User: The target is a YncE family protein from Sulfolobaceae.

Target sequence: MPNTFIKEDEDPEYDIFVSTDNVVIYLDLRWKELEYNRVKINTDGNKIYITDSINNRIIKVISLPIRIDPLTLTYKHKNGIFILQGNKLN

Starting nanobody sequence: QVQLQESGGGLVQAGGSLRLSCAASGSIESFNFMTWYRQAPGKQREWVATMPFLGSPNYASSVEGRFTLSRDNAKNTVYLQMNSLKPEDTAVYYCNLNDGSDHYWGQGTQVTVSS

All structures and outcomes here are computed predictions, untested by experiment.

For the first step, assess whether the nanobody mutation F31L damages binding to the target.

Reply: It doesn't; predicted binding is stable. In the binder's CDR1, F31 rests against the target's T51. Leucine keeps that contact and also reaches the target's N56, so a smaller hydrophobic side chain seems able to stand in for the ring. With no clear gain, the starting design remains the current lead.

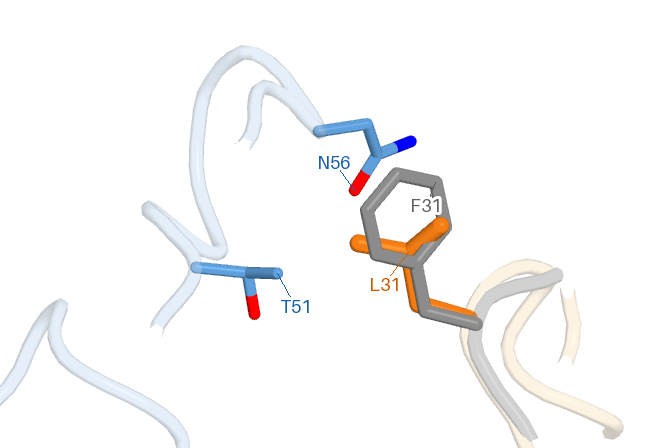
F31L, with the old side chain in gray, the new one in orange and target residues T51 and N56 in blue. These views use one predicted model apiece and draw its polar contacts as dashes; the text goes by what most predictions agree on, which may be fewer bonds.

User: Does the Y59G variant bind the target less well than the current lead?

Reply: Yes, it is predicted to bind less well, and it is dropped. Y59, in CDR2, hydrogen bonds to the target's R67 through its backbone, and glycine does the same, so the contacts don't explain the decline. Glycine's flexibility may make this stretch of the binder harder to hold in place.

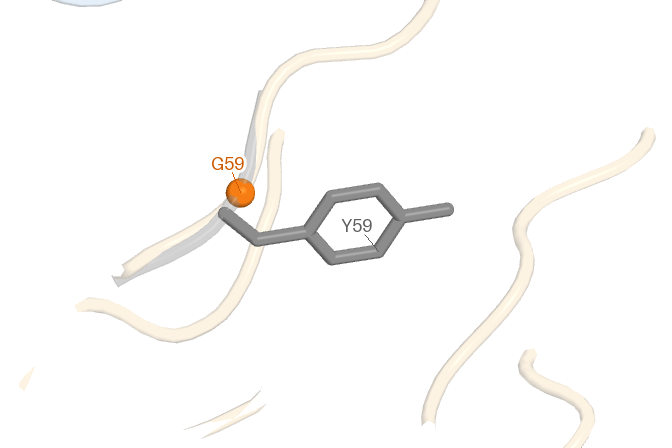
Y59G, with no target residue near enough to be drawn.

User: If the F33I variant were made, would it lose grip on the target?

Reply: No, its modelled grip stays about the same. F33, in CDR1, lies against the target's N42, T43, D44 and Y49, and isoleucine covers the same patch, suggesting that an aromatic ring is not essential. The binder's P52 and L54 gain contact with the target's D44 and Y49 respectively, while its D99 loses a backbone hydrogen bond to the target's K40. The current lead keeps F33.

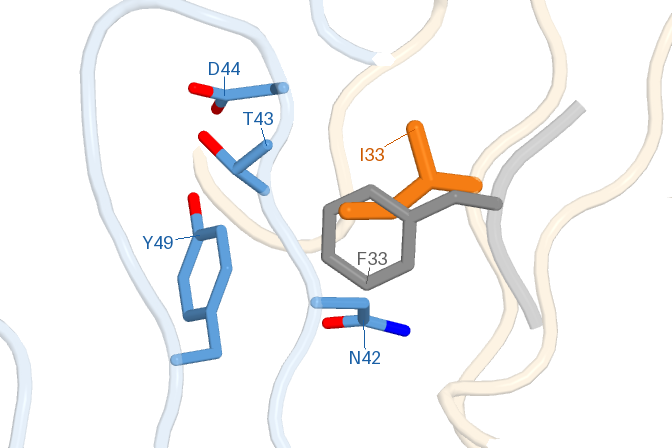
F33I beside target residues N42, T43, D44 and Y49.

User: What is the expected binding outcome of N98H?

Reply: Probably diminished binding. N98, in CDR3, forms a hydrogen bond with the target's N42, whereas histidine only grazes that residue and its neighbour I41. Histidine can form hydrogen bonds too, but its larger ring likely puts the polar atoms in less useful places. N98 stays.

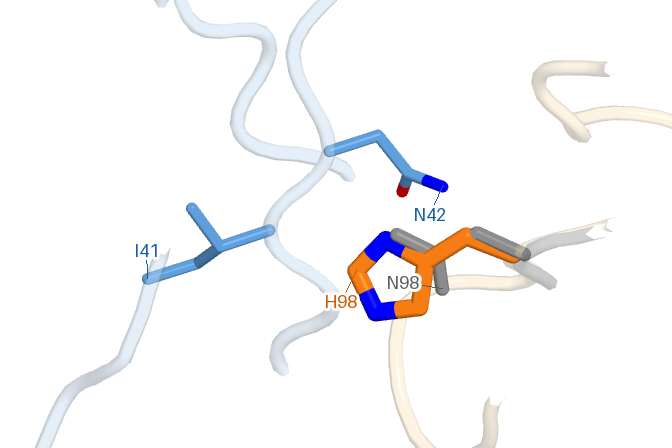
N98H with target residues I41 and N42.

User: Assess whether F33Y damages binding.

Reply: It does; predicted binding suffers badly, and the mutation is discarded. Phenylalanine sits against the target's N42, T43, D44 and Y49, but the tyrosine variant cannot be placed reliably on the target, so its contacts are unknown. Tyrosine adds only a hydroxyl, which may lack room or a hydrogen bond partner here.

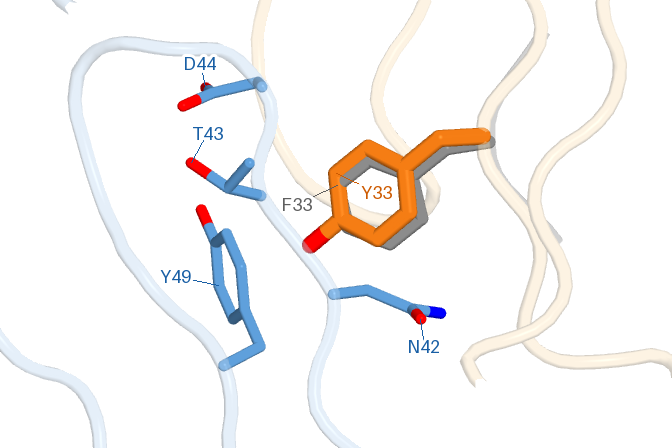
F33Y and target residues N42, T43, D44 and Y49.

User: Does the N58V variant bind less well than the current lead?

Reply: No, it is predicted to bind better. N58, in CDR2, hydrogen bonds to the target's N46 and to the backbone of its D44. Valine trades those bonds for close packing against the same residues, and the binder's D99 loses its backbone bond to the target's K40. Exposed hydrogen bonds compete with water, so a snug nonpolar contact may be worth more. The N58V variant becomes the current lead.

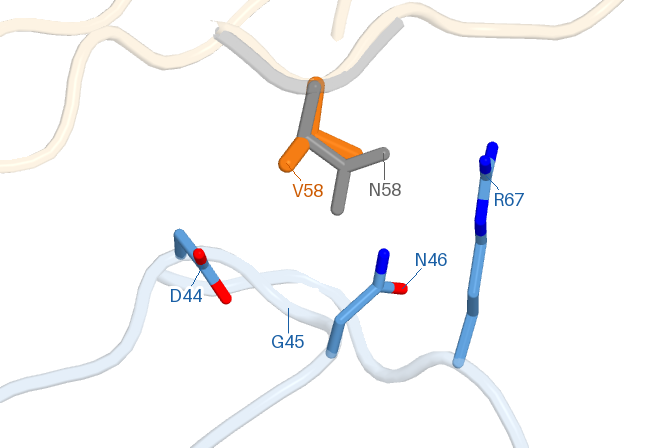
N58V among target residues D44, G45, N46 and R67.

User: If G100Q were added, would the binder lose grip?

Reply: Yes, its predicted grip would loosen sharply. G100, in CDR3, only brushes the target's K40, I41, N42 and Y75, and with glutamine no dependable binding arrangement emerges. In this sequence the loop may rely on glycine's small size or flexibility. The current lead is unchanged.

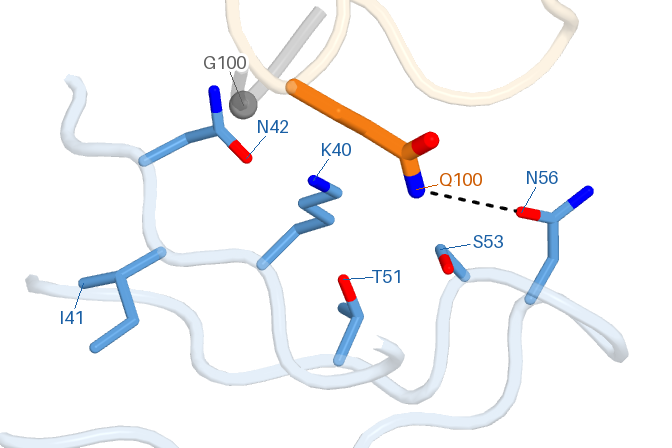
G100Q with target residues K40, I41, N42, T51, S53 and N56.

User: What is the expected outcome of L54V, G100Q and S101E together?

Reply: Probably much weaker binding, so this step is not kept. The original residues make only glancing contacts: L54, in CDR2, with the target's Y49, and G100 and S101, in CDR3, around the target's K40. The variant has no trustworthy bound structure, and the loss cannot be apportioned, although G100Q alone is enough to cause a large drop in this background.

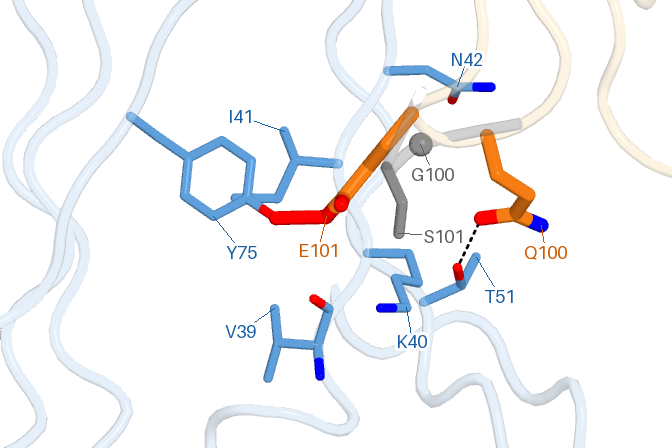
G100Q and S101E with target residues V39, K40, I41, N42, T51 and Y75.

User: Assess whether combining E29S, G100Q and S101E damages binding.

Reply: It doesn't; predicted binding improves, and all three mutations join N58V in the current lead. Where S101 merely skims the target's K40, E101 lies against K40 and Y75 and hydrogen bonds to Y75 and the backbone of I41. Q100 lightly meets the target's K40, N42, S53 and N56. In CDR1, E29S gives up a faint contact with the target's K40.

Elsewhere, the binder's F31 gains contact with the target's N56 and R57, and its framework W47 with the target's R67. The binder's H103 leaves the target's L71, and its N98 loses packing and a backbone bond to the target's N42, though it remains hydrogen bonded there.

Moving a negative charge from position 29 to 101 may suit the target's positive K40. This variant differs from the previous one both in having E29S and in keeping L54, so neither difference alone can take the credit.

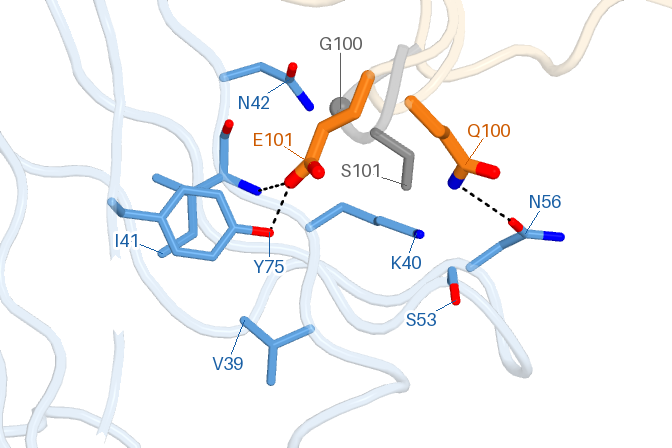
S101E and G100Q with target residues V39, K40, I41, N42, S53, N56 and Y75.

User: Does the Y59P variant bind less well than the current lead?

Reply: Yes, far less well in the prediction, so Y59 stays. Its backbone hydrogen bond to the target's R67 dwindles to a slight contact, plausibly because proline restricts the backbone and has no amide hydrogen. The binder's F31 also loses the target's T51, N56 and R57, hinting at a wider shift. New contacts from the binder's Q100 and H103, to the target's K40 and L71 respectively, do not compensate.

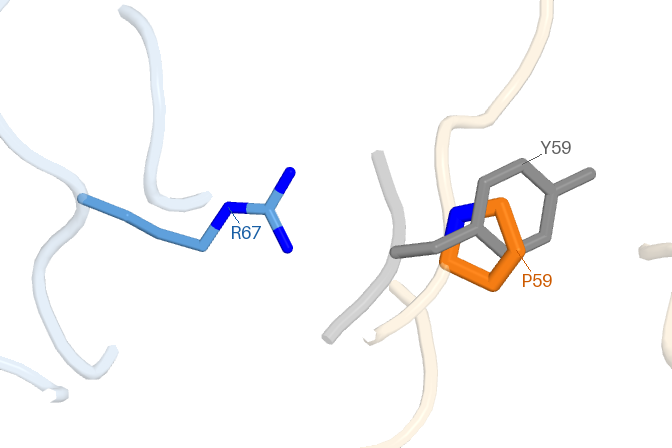
Y59P next to target residue R67.

User: Would a V58A variant lose grip on the target?

Reply: Yes, its modelled grip would loosen greatly. V58 fits against the target's D44, N46 and R67, while alanine just reaches R67. The binder's F31, W47 and F53 also lose their respective contacts with the target's R57, P70 and I58. Valine's branched bulk appears to help seat the whole interface, and it is retained.

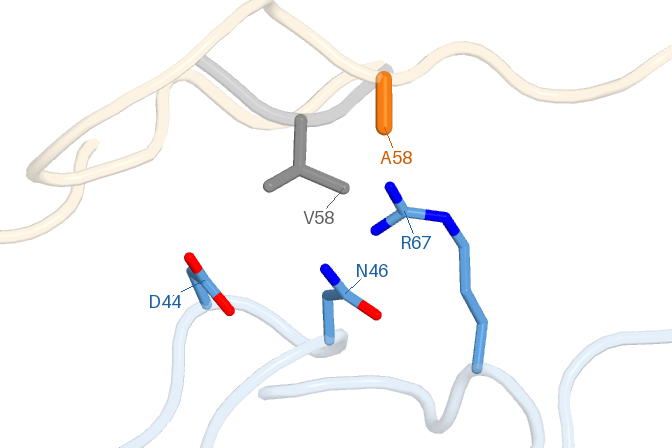
V58A with target residues D44, N46 and R67.

User: What is the expected binding outcome of N98S?

Reply: Probably severely diminished binding. N98 hydrogen bonds to the target's N42, and with serine the binder's position on the target becomes uncertain. Serine is polar too, but may be too short to span the gap. The current lead keeps asparagine.

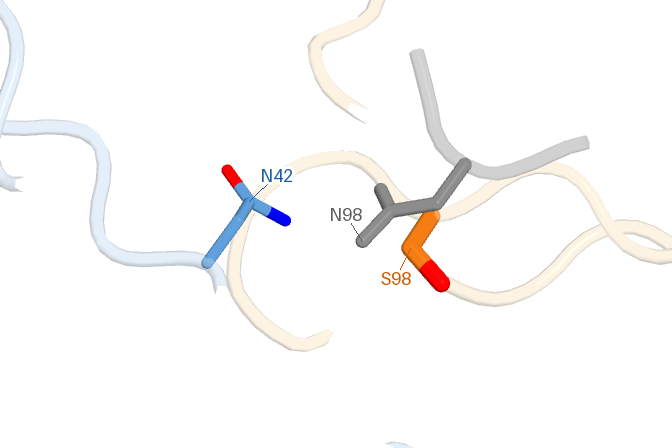
N98S beside target residue N42.

User: Assess whether F33Y, F53L and Y59E together damage binding.

Reply: They do; predicted binding suffers heavily, and none is kept. In the current lead, F33 covers the target patch around T43, F53 in CDR2 leans on the target's Y49 and I58, and the Y59 backbone bonds to the target's R67. The variant yields no reliable complex to compare. F33Y is a suspect, given its earlier effect alone, but this step does not separate the mutations.

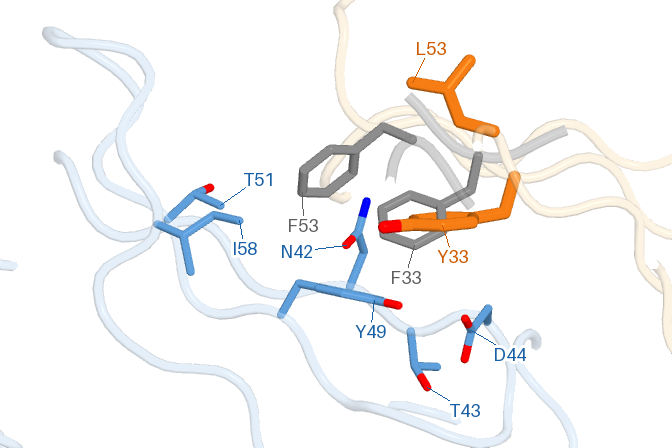
F33Y and F53L with target residues N42, T43, D44, Y49, T51 and I58.

User: Does the F33V variant bind less well than the current lead?

Reply: Yes, it is predicted to bind far less well. Valine keeps phenylalanine's contacts with the target's N42 and D44 but loses T43 and Y49, and the binder's V58 parts from the target's D44. The binder gains an F31 backbone bond to the target's N42 and a Q100 contact with its K40, to little avail. Since isoleucine spans the whole patch in the starting design, valine is probably too small. F33 stays.

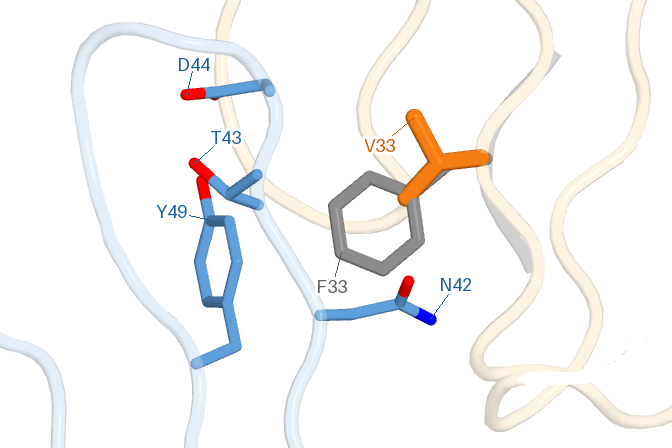
F33V with target residues N42, T43, D44 and Y49.

User: If the N98Y variant were made, would it lose grip?

Reply: Yes, its grip is expected to loosen drastically, and it is set aside. In place of a complex with N98 bonded to the target's N42, there is no convincing bound arrangement. Histidine, serine and tyrosine all fall short, which suggests that the site needs asparagine's particular length and amide geometry.

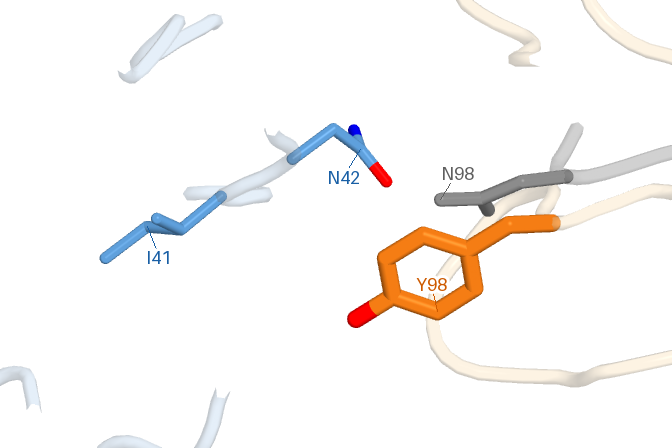
N98Y with target residues I41 and N42.

User: What is the expected binding outcome of E101S?

Reply: Probably weaker binding. Restoring serine gives a hydrogen bond to the target's N42, but sacrifices glutamate's packing against the target's K40 and Y75 and its bonds to Y75 and the I41 backbone. This step isolates one member of the earlier triple mutation and indicates that E101 contributes in its own right, so it is kept.

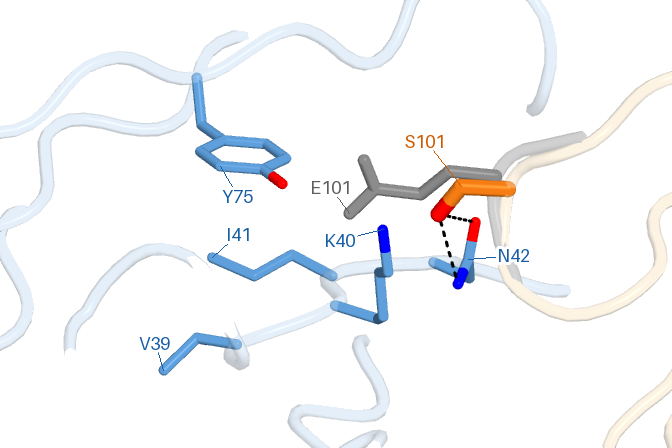
E101S with target residues V39, K40, I41, N42 and Y75.

User: Assess whether F31D damages binding.

Reply: It does; computed binding falls steeply. F31 lies across the target's T51, N56 and R57, whereas the aspartate variant has no well-defined place on the target. A short, charged side chain is costly to remove from water and probably cannot replace that nonpolar surface, even with an arginine nearby. The current lead stands.

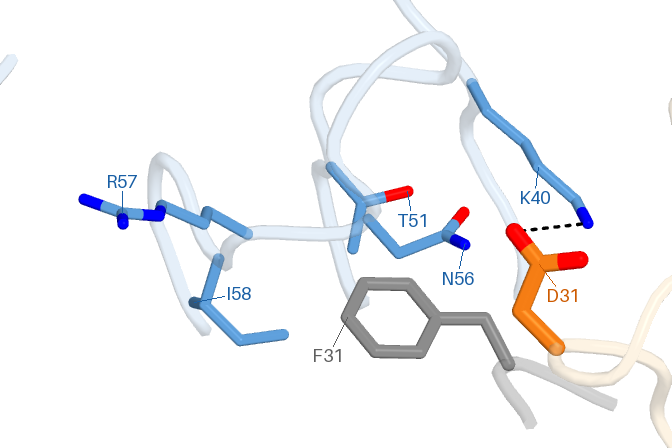
F31D with target residues K40, T51, N56, R57 and I58.

User: Does the E101Q variant bind less well than the current lead?

Reply: Yes, the prediction is that it binds less well. Glutamine preserves the packing against the target's K40 and Y75 and the bond to its I41 backbone, but hydrogen bonds to N42 instead of Y75. As the shapes are so similar, the loss likely reflects the missing Y75 bond, the missing negative charge near K40, or both. E101 stays.

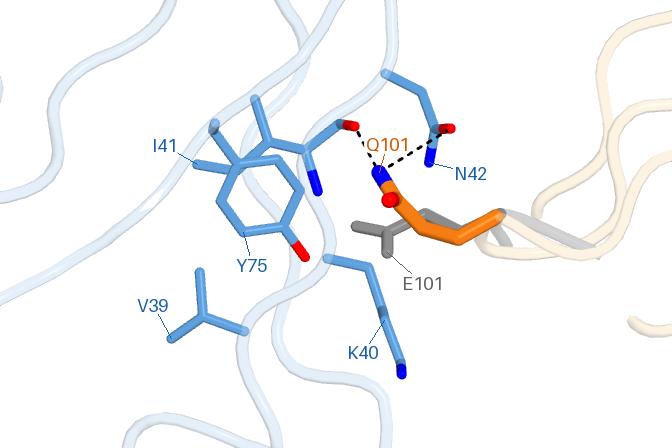
E101Q with target residues V39, K40, I41, N42 and Y75.

User: If F31L were made in the current lead, would it lose grip?

Reply: No, its predicted grip would tighten, making this variant the current lead. Leucine keeps phenylalanine's contacts with the target's T51 and N56 and lets go of R57, so the contacts alone don't explain the gain. The same mutation is neutral in the starting design; perhaps leucine fits better now that the binder's Q100 also approaches the target's N56. A mutation's value can depend on the sequence around it.

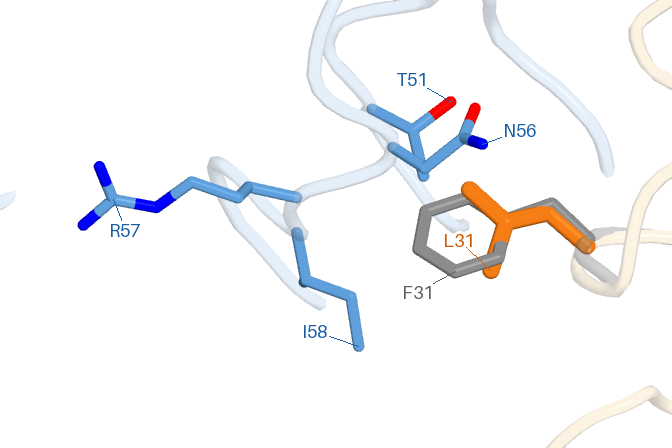
F31L with target residues T51, N56, R57 and I58.

User: Which design is best overall?

Reply: The one carrying E29S, F31L, N58V, G100Q and S101E. It is predicted to bind far better than the starting design, and its interface is modelled with confidence.

Final sequence: QVQLQESGGGLVQAGGSLRLSCAASGSISSLNFMTWYRQAPGKQREWVATMPFLGSPVYASSVEGRFTLSRDNAKNTVYLQMNSLKPEDTAVYYCNLNDQEDHYWGQGTQVTVSS

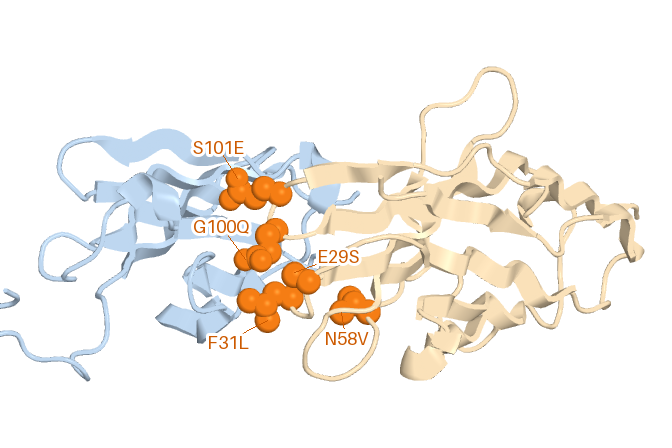
The whole final complex, with the target in pale blue, the binder in pale orange and the side chains that differ from the start as orange spheres.

User: What does this target want from a binder?

Reply: The predictions favor well-sized nonpolar side chains in CDR1 and CDR2. That means leucine at 31 against the target's T51 and N56, phenylalanine at 33 across its N42, T43, D44 and Y49, and valine at 58 against its D44, N46 and R67. Isoleucine also serves at 33, at least in the starting design.

In CDR3 they favor precisely placed polar groups: asparagine at 98 for the target's N42, and glutamate at 101 for its K40, Y75 and I41 backbone. The binder's Q100 ends up against the target's S53 and hydrogen bonded to its N56, but it appears in a favored design only alongside S29, L54 and E101.

The binder's F53 adds packing against the target's Y49 and I58. Its framework contributes too, with Y37, R45 and W105 gathered around the target's L71, Y37 also bonded to the target's D69, and W47 against the target's R67, P70 and L89. No step tests these binder residues individually.

The predictions argue against aspartate at 31, tyrosine or valine at 33, alanine at 58, glycine or proline at 59, histidine, serine or tyrosine at 98, and serine or glutamine in place of E101.